Nanobody replacements at the surface of a Monosporascus EthD domain

A tryptophan on a beta strand is the only aromatic residue of this site on the EthD domain-containing protein from Monosporascus. Around it lie strand and helical surfaces rich in aliphatic side chains, with polar and charged residues among them. All structures and binding effects described here are predicted by computation rather than measured in a laboratory.

Target sequence: MPATLVLAYPRGSNLDLTYYIDKHLPIALPALTRAGLVSWRVSKAAPGRDGQPASHEVFVFFEFEGVEQIARIAAPENAKANKDASEDLPNYSRLPPISWVVEETASAKLWTDVADCPRTGKEGRGRG

Starting nanobody: EVQLVESGGGLVQAGGSLRLSCVASGITFNSVLMAWYRQPPGNERDWVATIVGTRTFYADSVKGRFTVSRDNAKNTLYLQMNSLEPEDTATYYCWDFIQSIWGQGTLVTVSS

Backbone model:
């Protein structure tokens, strides 16, 4: 069952996104990849349109094939990479993230072709 | 400063039980992923058990005898060790994924 390790950096972290992507992820990804990382996403919380405050600034999603792969992050061969990643935290964030795991219980792929209206007869991403 | 403090070790006869505790100071545990390791005298540190949320994983050598758990209200990680064997003699360490730090460890000695 696919599982995602979710990290959320709280408001006040002042997270440096450029550093996180360009410098931190290369430090952290080797251990995650060795454990079986499938994909990752980094998402910045937008300010609310009506001015409502966001409780967390940045969300990071690490997708794995299952919780067993997430547990492999703790394997002894990852000790140095994990330590290096943890020690890098002050270089990009004032606060540590909170974390949890979500396991996928349902999903659907919806084909809504916003670029390929019925008049053109194709999906609109066939260029390439 | 963030510190992890292990406790509950001691001398026990083979077949006995101990419960180890790991308490974080300076922070609340924010990590869904935590683990226990052990270092036998004169040997390298070995993995013992991992907890991911409510899911638990064990080294083959301890499976069925050891149980990892956590109490978020007390900010504490536990390792219940039953049916102890002389081979379980080691200094035990807890580990937190987010902080990736080690405590000073707690010594468990199992006599035959």
């Amino acid at each position: 069952m696919p599982a995602t390790l979710v990290l959320a950096y709280p408001r006040g972290s002042n997270l440096d996104l450029t550093y996180y992507i360009d410098k931190h992820l290369p430090i952290a990804l080797p251990a995650l990849t060795r454990a079986g990382l499938v994909s990752w996403r980094v998402s910045k919380a937008a300010p609310g349109r009506d001015g409502q405050p966001a409780s967390h600034e940045v969300f990071v999603f690490f997708e794995f094939e299952g919780v067993e792969q997430i547990a492999r992050i703790a394997a002894p061969e990852n000790a140095k990479a994990n330590k290096d990643a943890s020690e890098d935290l002050p270089n990009y964030s004032r606060l540590p993230p909170i974390s949890w795991v979500v396991e996928e219980t349902a999903s659907a792929k919806l084909w809504t072709d916003v670029a390929d209206c019925p008049r053109t007869g194709k999906e609109g991403r066939g260029r390439g | 400063e963030v510190q992890l403090v292990e406790s509950g070790g001691g001398l026990v006869q083979a077949g006995g039980s101990l419960r180890l505790s790991c308490v974080a100071s300076g922070i609340t545990f924010n990590s869904v992923l935590m683990a226990w390791y052990r270092q036998p005298p004169g040997n390298e540190r070995d993995w013992v058990a991992t907890i991911v949320g409510t899911r638990t994983f064990y080294a083959d050598s301890v499976k069925g005898r050891f149980t990892v758990s956590r109490d978020n209200a007390k900010n504490t990680l536990y390792l219940q060790m039953n049916s102890l064997e002389p081979e379980d003699t080691a200094t035990y360490y807890c580990w937190d994924f987010i902080q990736s730090i080690w405590g000073q460890g707690t010594l468990v000695t199992v006599s035959s």

Numbering runs sequentially along each chain, with no antibody scheme. At the start, the binder's CDR1 lies against target I98, S99, W100 and V101, and CDR2 covers the helix bearing target V67, E68 and A71. CDR3 reaches target L5, I73, N82 and S86, while framework Y37 and W47 meet target A74 and P76. Each mutant is made from, and compared with, the parent sequence, meaning the best design so far. Replacements are always in the binder.

S31Q/I98N is expected to hurt binding greatly. Binder S31 only grazes target S99, and glutamine finds no lasting contact. Binder N98 keeps the backbone hydrogen bond to target S86 but loses isoleucine's packing on P97, and binder V32 loses its bond to target S99. Both losses may contribute.

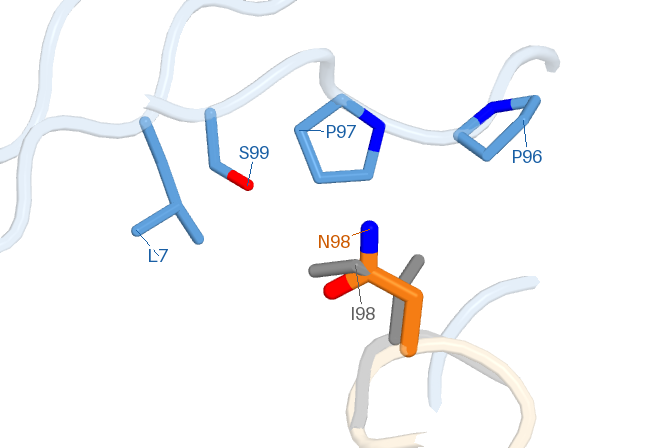
I98N near target L7, P96, P97 and S99, with the old side chain gray, the new one orange and the target's residues blue. These views use one predicted model apiece and draw its polar contacts as dashes; the text counts only contacts that most of the models share.

V32M/V52F/Q99N is also expected to hurt badly. The mutant cannot be placed reliably on the target, so its contacts are unknown. In the parent sequence, binder V32 fits against target S99, W100 and V101, and binder V52 against V67, A71 and V101. Larger side chains may crowd these spots.

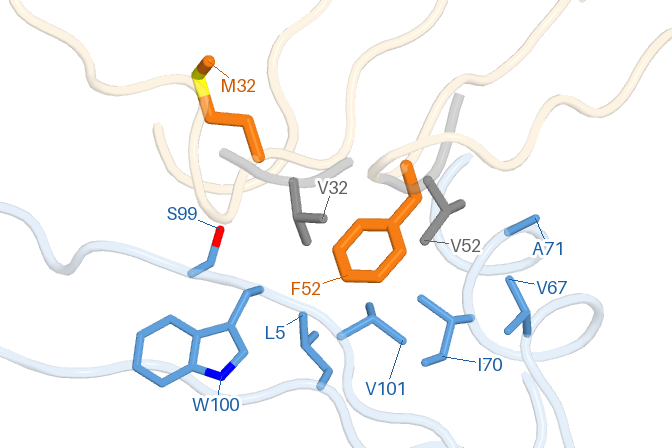
V52F and V32M laid onto the parent's pose, with target L5, V67, I70, A71, S99, W100 and V101.

V32A/F97W is expected to help, and becomes the parent sequence. Binder A32 gives up target V101 but still touches S99 and W100. Binder W97 keeps phenylalanine's contacts with target L5 and I73 and extends to L7. The larger ring plausibly covers this hydrophobic patch better, although the pair does not separate the two effects.

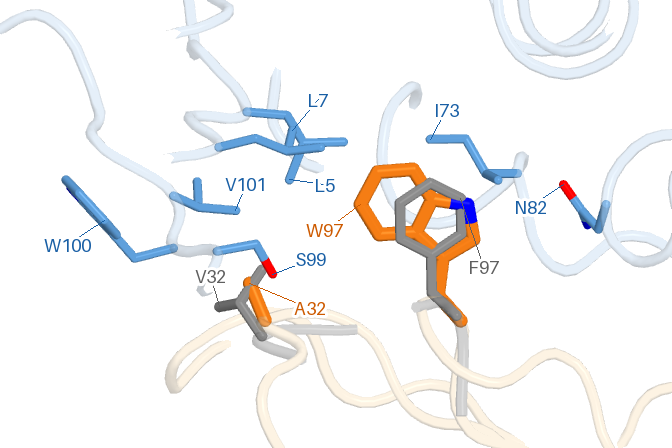
V32A and F97W with target L5, L7, I73, N82, S99, W100 and V101.

L33F/F57W is expected to hurt severely. Binder F33 adds target A74 to its I73 contact, and W57 touches the same helix residues as before. Elsewhere, binder W95 leaves target A74, binder R55 loses its salt bridge to E68, and CDR3's contacts with target S86 rearrange. The added bulk may displace its neighbours.

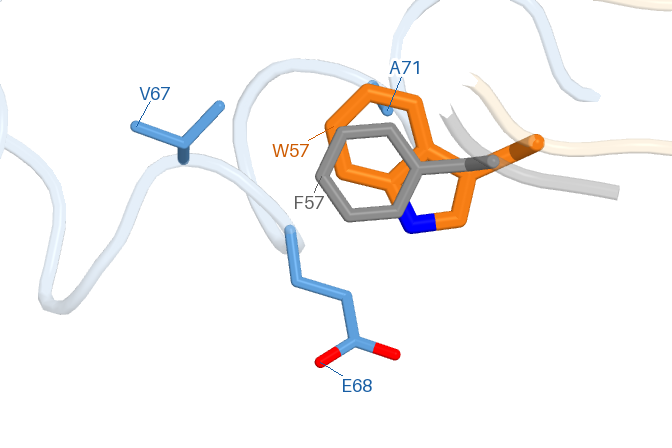
F57W beside target V67, E68 and A71.

A32T/F57N is expected to hurt a great deal. Binder T32 touches target W100 and V101, but both it and binder N30 lose a backbone hydrogen bond to S99. Binder N57 merely brushes target A71, where phenylalanine covered V67, E68 and A71. A small amide is probably a poor substitute for that broad ring.

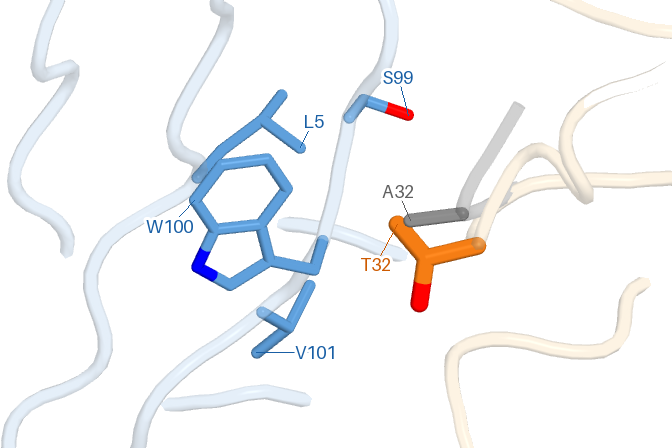
A32T beside target L5, S99, W100 and V101.

W97F/I98L is expected to hurt substantially. Returning to phenylalanine removes position 97's contact with target L7. Binder L98 now touches target L7, P97, I98 and S99, but lacks the backbone bond to S86. Its extra packing apparently cannot make up for the smaller ring, the lost bond or both.

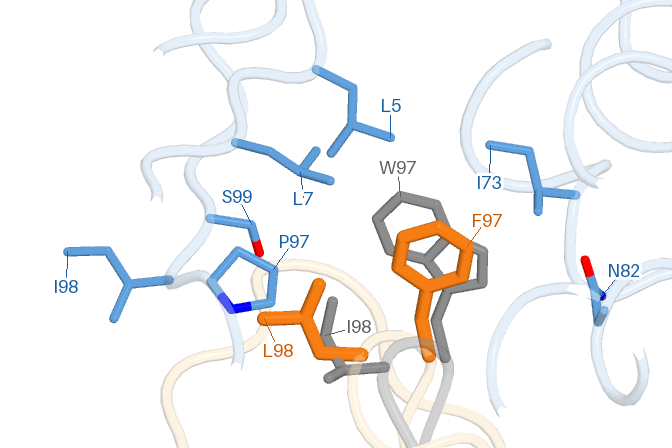
W97F and I98L with target L5, L7, I73, N82, P97, I98 and S99.

A32P/M34L is expected to make little difference, and the parent sequence stays. Proline, which has no backbone NH, loses the hydrogen bond to target S99 but adds packing on L5. Binder N30's backbone pairing with S99 and R55's salt bridge to target E68 also go. The new packing may offset these losses. Position 34 has no lasting target contact either way.

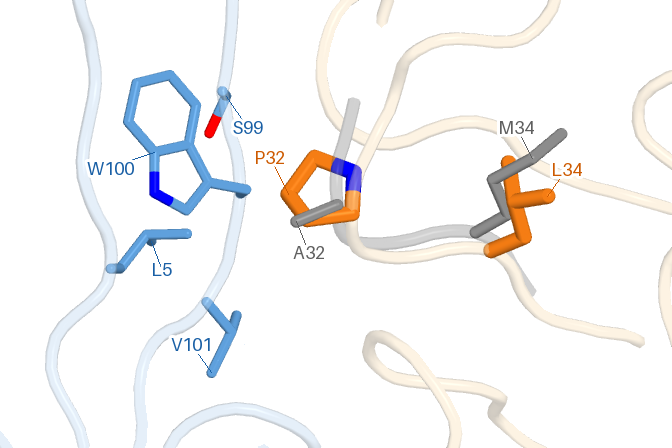
A32P and M34L with target L5, S99, W100 and V101.

With A32V/F57Y, binding is expected to stay about level, and neither replacement is kept. Valine regains target V101, while tyrosine preserves the ring's contacts and hydrogen bonds to the backbone of target E68. In exchange, binder V52 leaves V101 and binder R55 loses its E68 salt bridge. Valine's apparent tolerance here suggests that W97 drove the earlier gain.

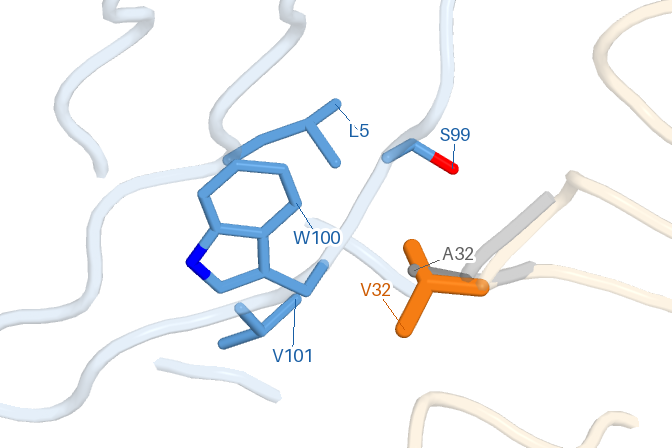
A32V against target L5, S99, W100 and V101.

F57L/W95Y is expected to hurt heavily. Binder L57 reaches only target V67, leaving E68 and A71. Binder Y95 stays on target A74 and swaps packing on N82 for a hydrogen bond. Other contacts vanish too, including framework W47 on target P76, so the smaller side chains may change how the whole nanobody sits.

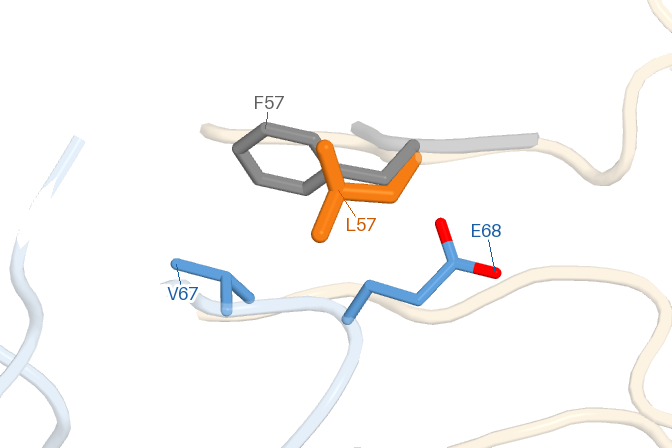
F57L with target V67 and E68, the parent binder laid onto the new pose.

S31N/R55N/F57L is expected to hurt sharply, and yields no dependable model of the complex. It removes binder R55, which paired with target E68 and E103, together with the neighbouring ring at 57. Shortening both may leave CDR2 too little surface against the helix, though a role for S31N cannot be excluded.

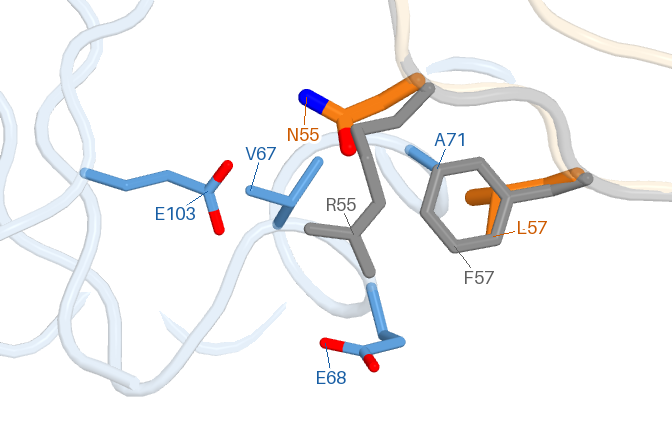
F57L and R55N laid onto the parent's pose, with target V67, E68, A71 and E103.

A32I/A35Y is expected to hurt considerably. Despite its size, binder I32 only skims target S99, W100 and V101. Binder Y35 rests on target A74, while binder L33 shifts from I73 to I70 and framework W47 leaves P76. The pattern suggests that extra bulk wedges the surfaces apart.

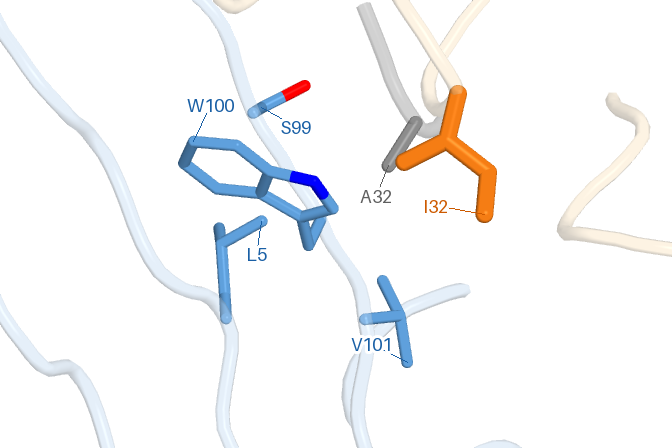
A32I near target L5, S99, W100 and V101.

R55N/I98Q is expected to hurt, though less drastically. Binder N55 keeps target V67 but cannot form the salt bridges to E68 and E103. Binder Q98 trades the backbone bond to target S86 for hydrogen bonds to S99 and the P97 backbone. Such bonds may gain little, since polar groups must give up water to make them.

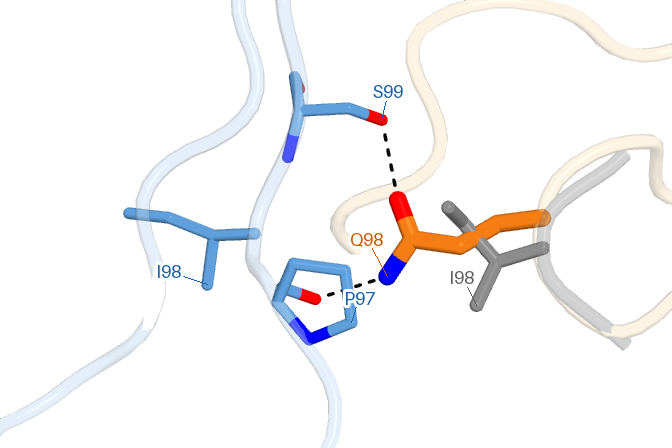
I98Q beside target P97, I98 and S99.

S31N/L33T/S100A is expected to hurt greatly, with no trustworthy placement of the binder. In the parent sequence, binder L33 rests on target I73 and binder S100 hydrogen bonds to the N82 backbone. Threonine offers less hydrophobic reach and alanine has no hydroxyl, so either could be involved.

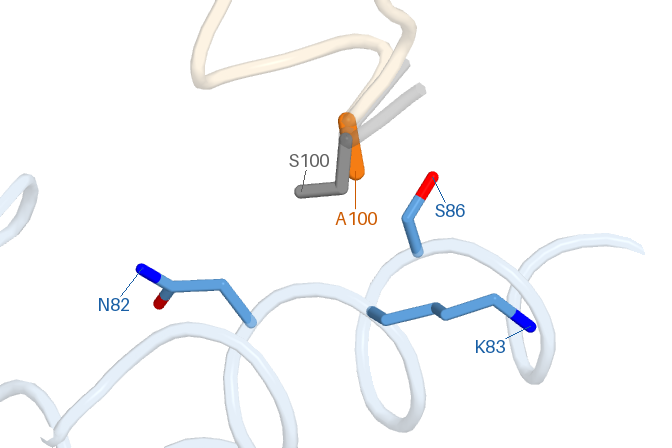
S100A with target N82, K83 and S86.

L33A/A35L is likewise expected to hurt severely, and its position on the target is uncertain. It trims the leucine that meets target I73 and enlarges an alanine that just reaches A74. This may open a gap in one place and crowd the other.

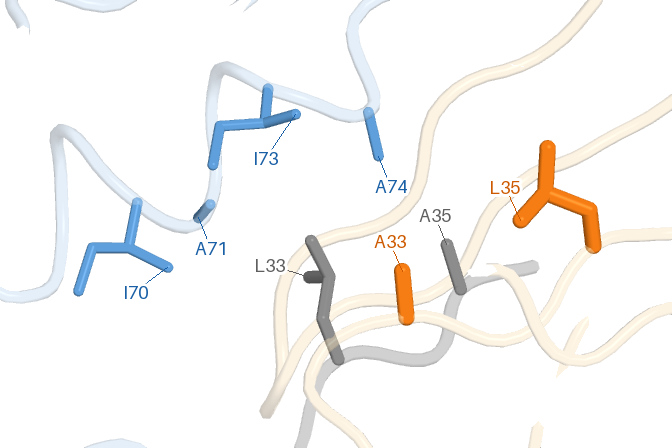
L33A and A35L with target I70, A71, I73 and A74.

A32P/G53T/R55Y is expected to help, and all three replacements pass into the parent sequence. Proline again gains target L5 at the cost of backbone bonds to S99. Binder T53 reaches target V101, where glycine had no lasting contact, as binder V52 withdraws from V101 and V67. Binder Y55 gives up the salt bridges but lies on target V67 and E103, hydrogen bonding to the latter. Since proline appeared earlier in a neutral pair, the gain may come from CDR2.

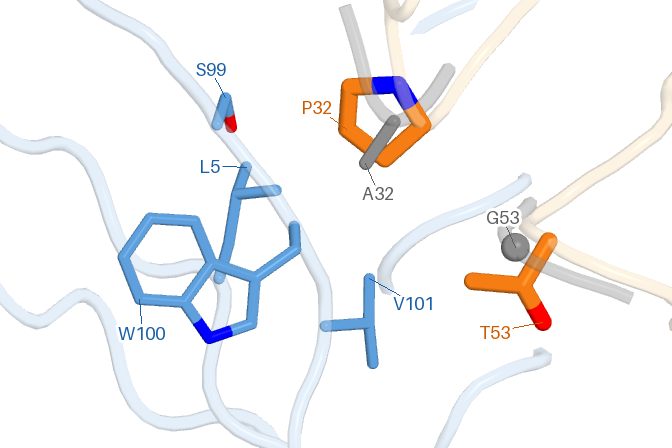
A32P and G53T with target L5, S99, W100 and V101.

A35M/F57N is expected to hurt badly, and no convincing complex emerges. Methionine puts a long side chain close to target A74, while asparagine removes the ring from V67, E68 and A71. Both resemble changes in earlier unfavourable mutants, and their shares cannot be separated.

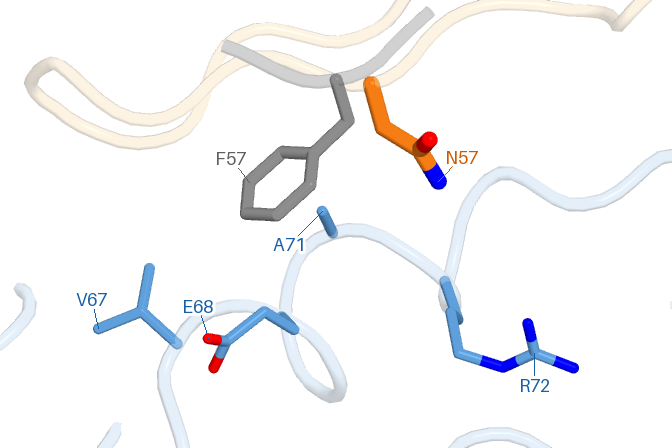
F57N near target V67, E68, A71 and R72.

L33V/I98S is expected to hurt. The shorter binder V33 loses target I73 and only brushes I70. Binder I98, which in this parent sequence rests on target S99, gives way to a serine that hydrogen bonds there instead. Reduced nonpolar contact at either position is a plausible cause.

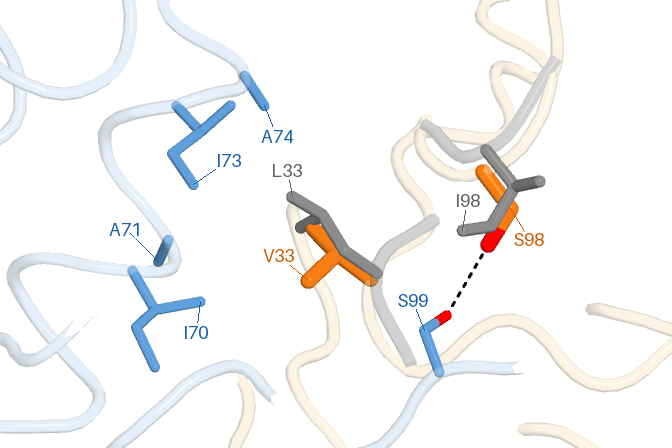
L33V and I98S with target I70, A71, I73, A74 and S99.

I98L/S100N is expected to help, and is kept. Leucine preserves the packing on target S99. Binder N100 lies against target K83 and S86, replacing serine's packing and hydrogen bond at N82. These contacts do not clearly explain the gain, but leucine's presence here points toward W97F as the liability in W97F/I98L.

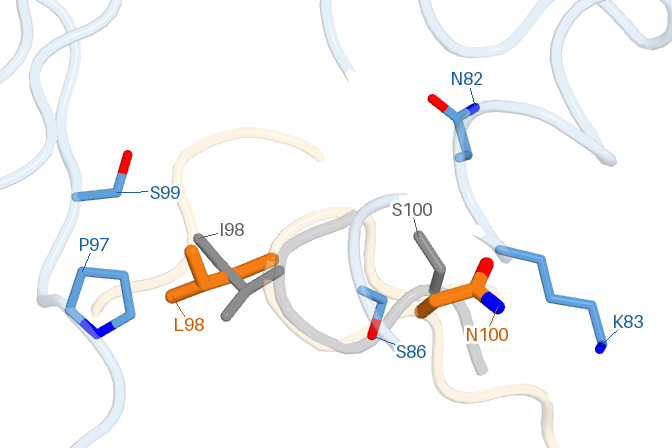
S100N and I98L with target N82, K83, S86, P97 and S99.

This mutant is the best design overall. It differs from the start by V32P/G53T/R55Y/F97W/I98L/S100N and is predicted to bind far better, with a confidently modelled interface.

Final nanobody: EVQLVESGGGLVQAGGSLRLSCVASGITFNSPLMAWYRQPPGNERDWVATIVTTYTFYADSVKGRFTVSRDNAKNTLYLQMNSLEPEDTATYYCWDWLQNIWGQGTLVTVSS

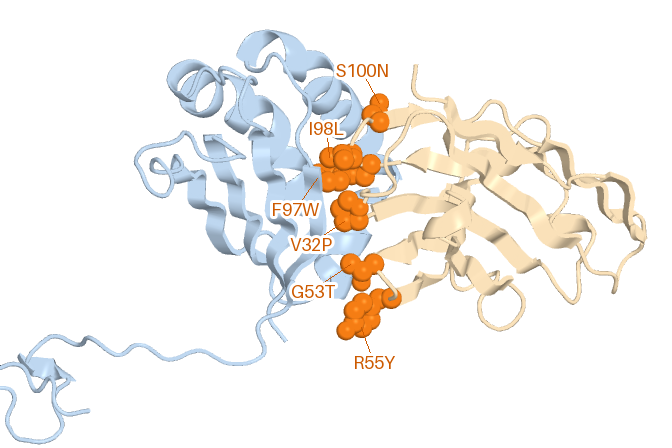
The whole final complex, with the target pale blue, the binder pale orange and side chains that differ from the start as orange spheres.

Because every mutant combines replacements, the preferences of single positions are inferences. The predictions favor close nonpolar packing: tryptophan at binder 97 over target L5, L7 and I73, leucine at 33 on I73, and phenylalanine or tyrosine at 57 across V67, E68 and A71. Along the target's W100 strand they favor a compact proline, alanine or valine at binder 32 and leucine or isoleucine at 98. The preferred design also sets binder T53 on target V101, Y55 on V67 and E103, and N100 on K83 and S86, while retaining binder Y37, W47, T50, V52 and W95 against the helices.

The predictions disfavor mutants that enlarge binder A35 or V52, replace L33, put methionine, isoleucine or threonine at 32, or put asparagine at 55. They also weigh against leucine, asparagine or tryptophan at 57, and against a polar side chain at 98, even one that adds hydrogen bonds.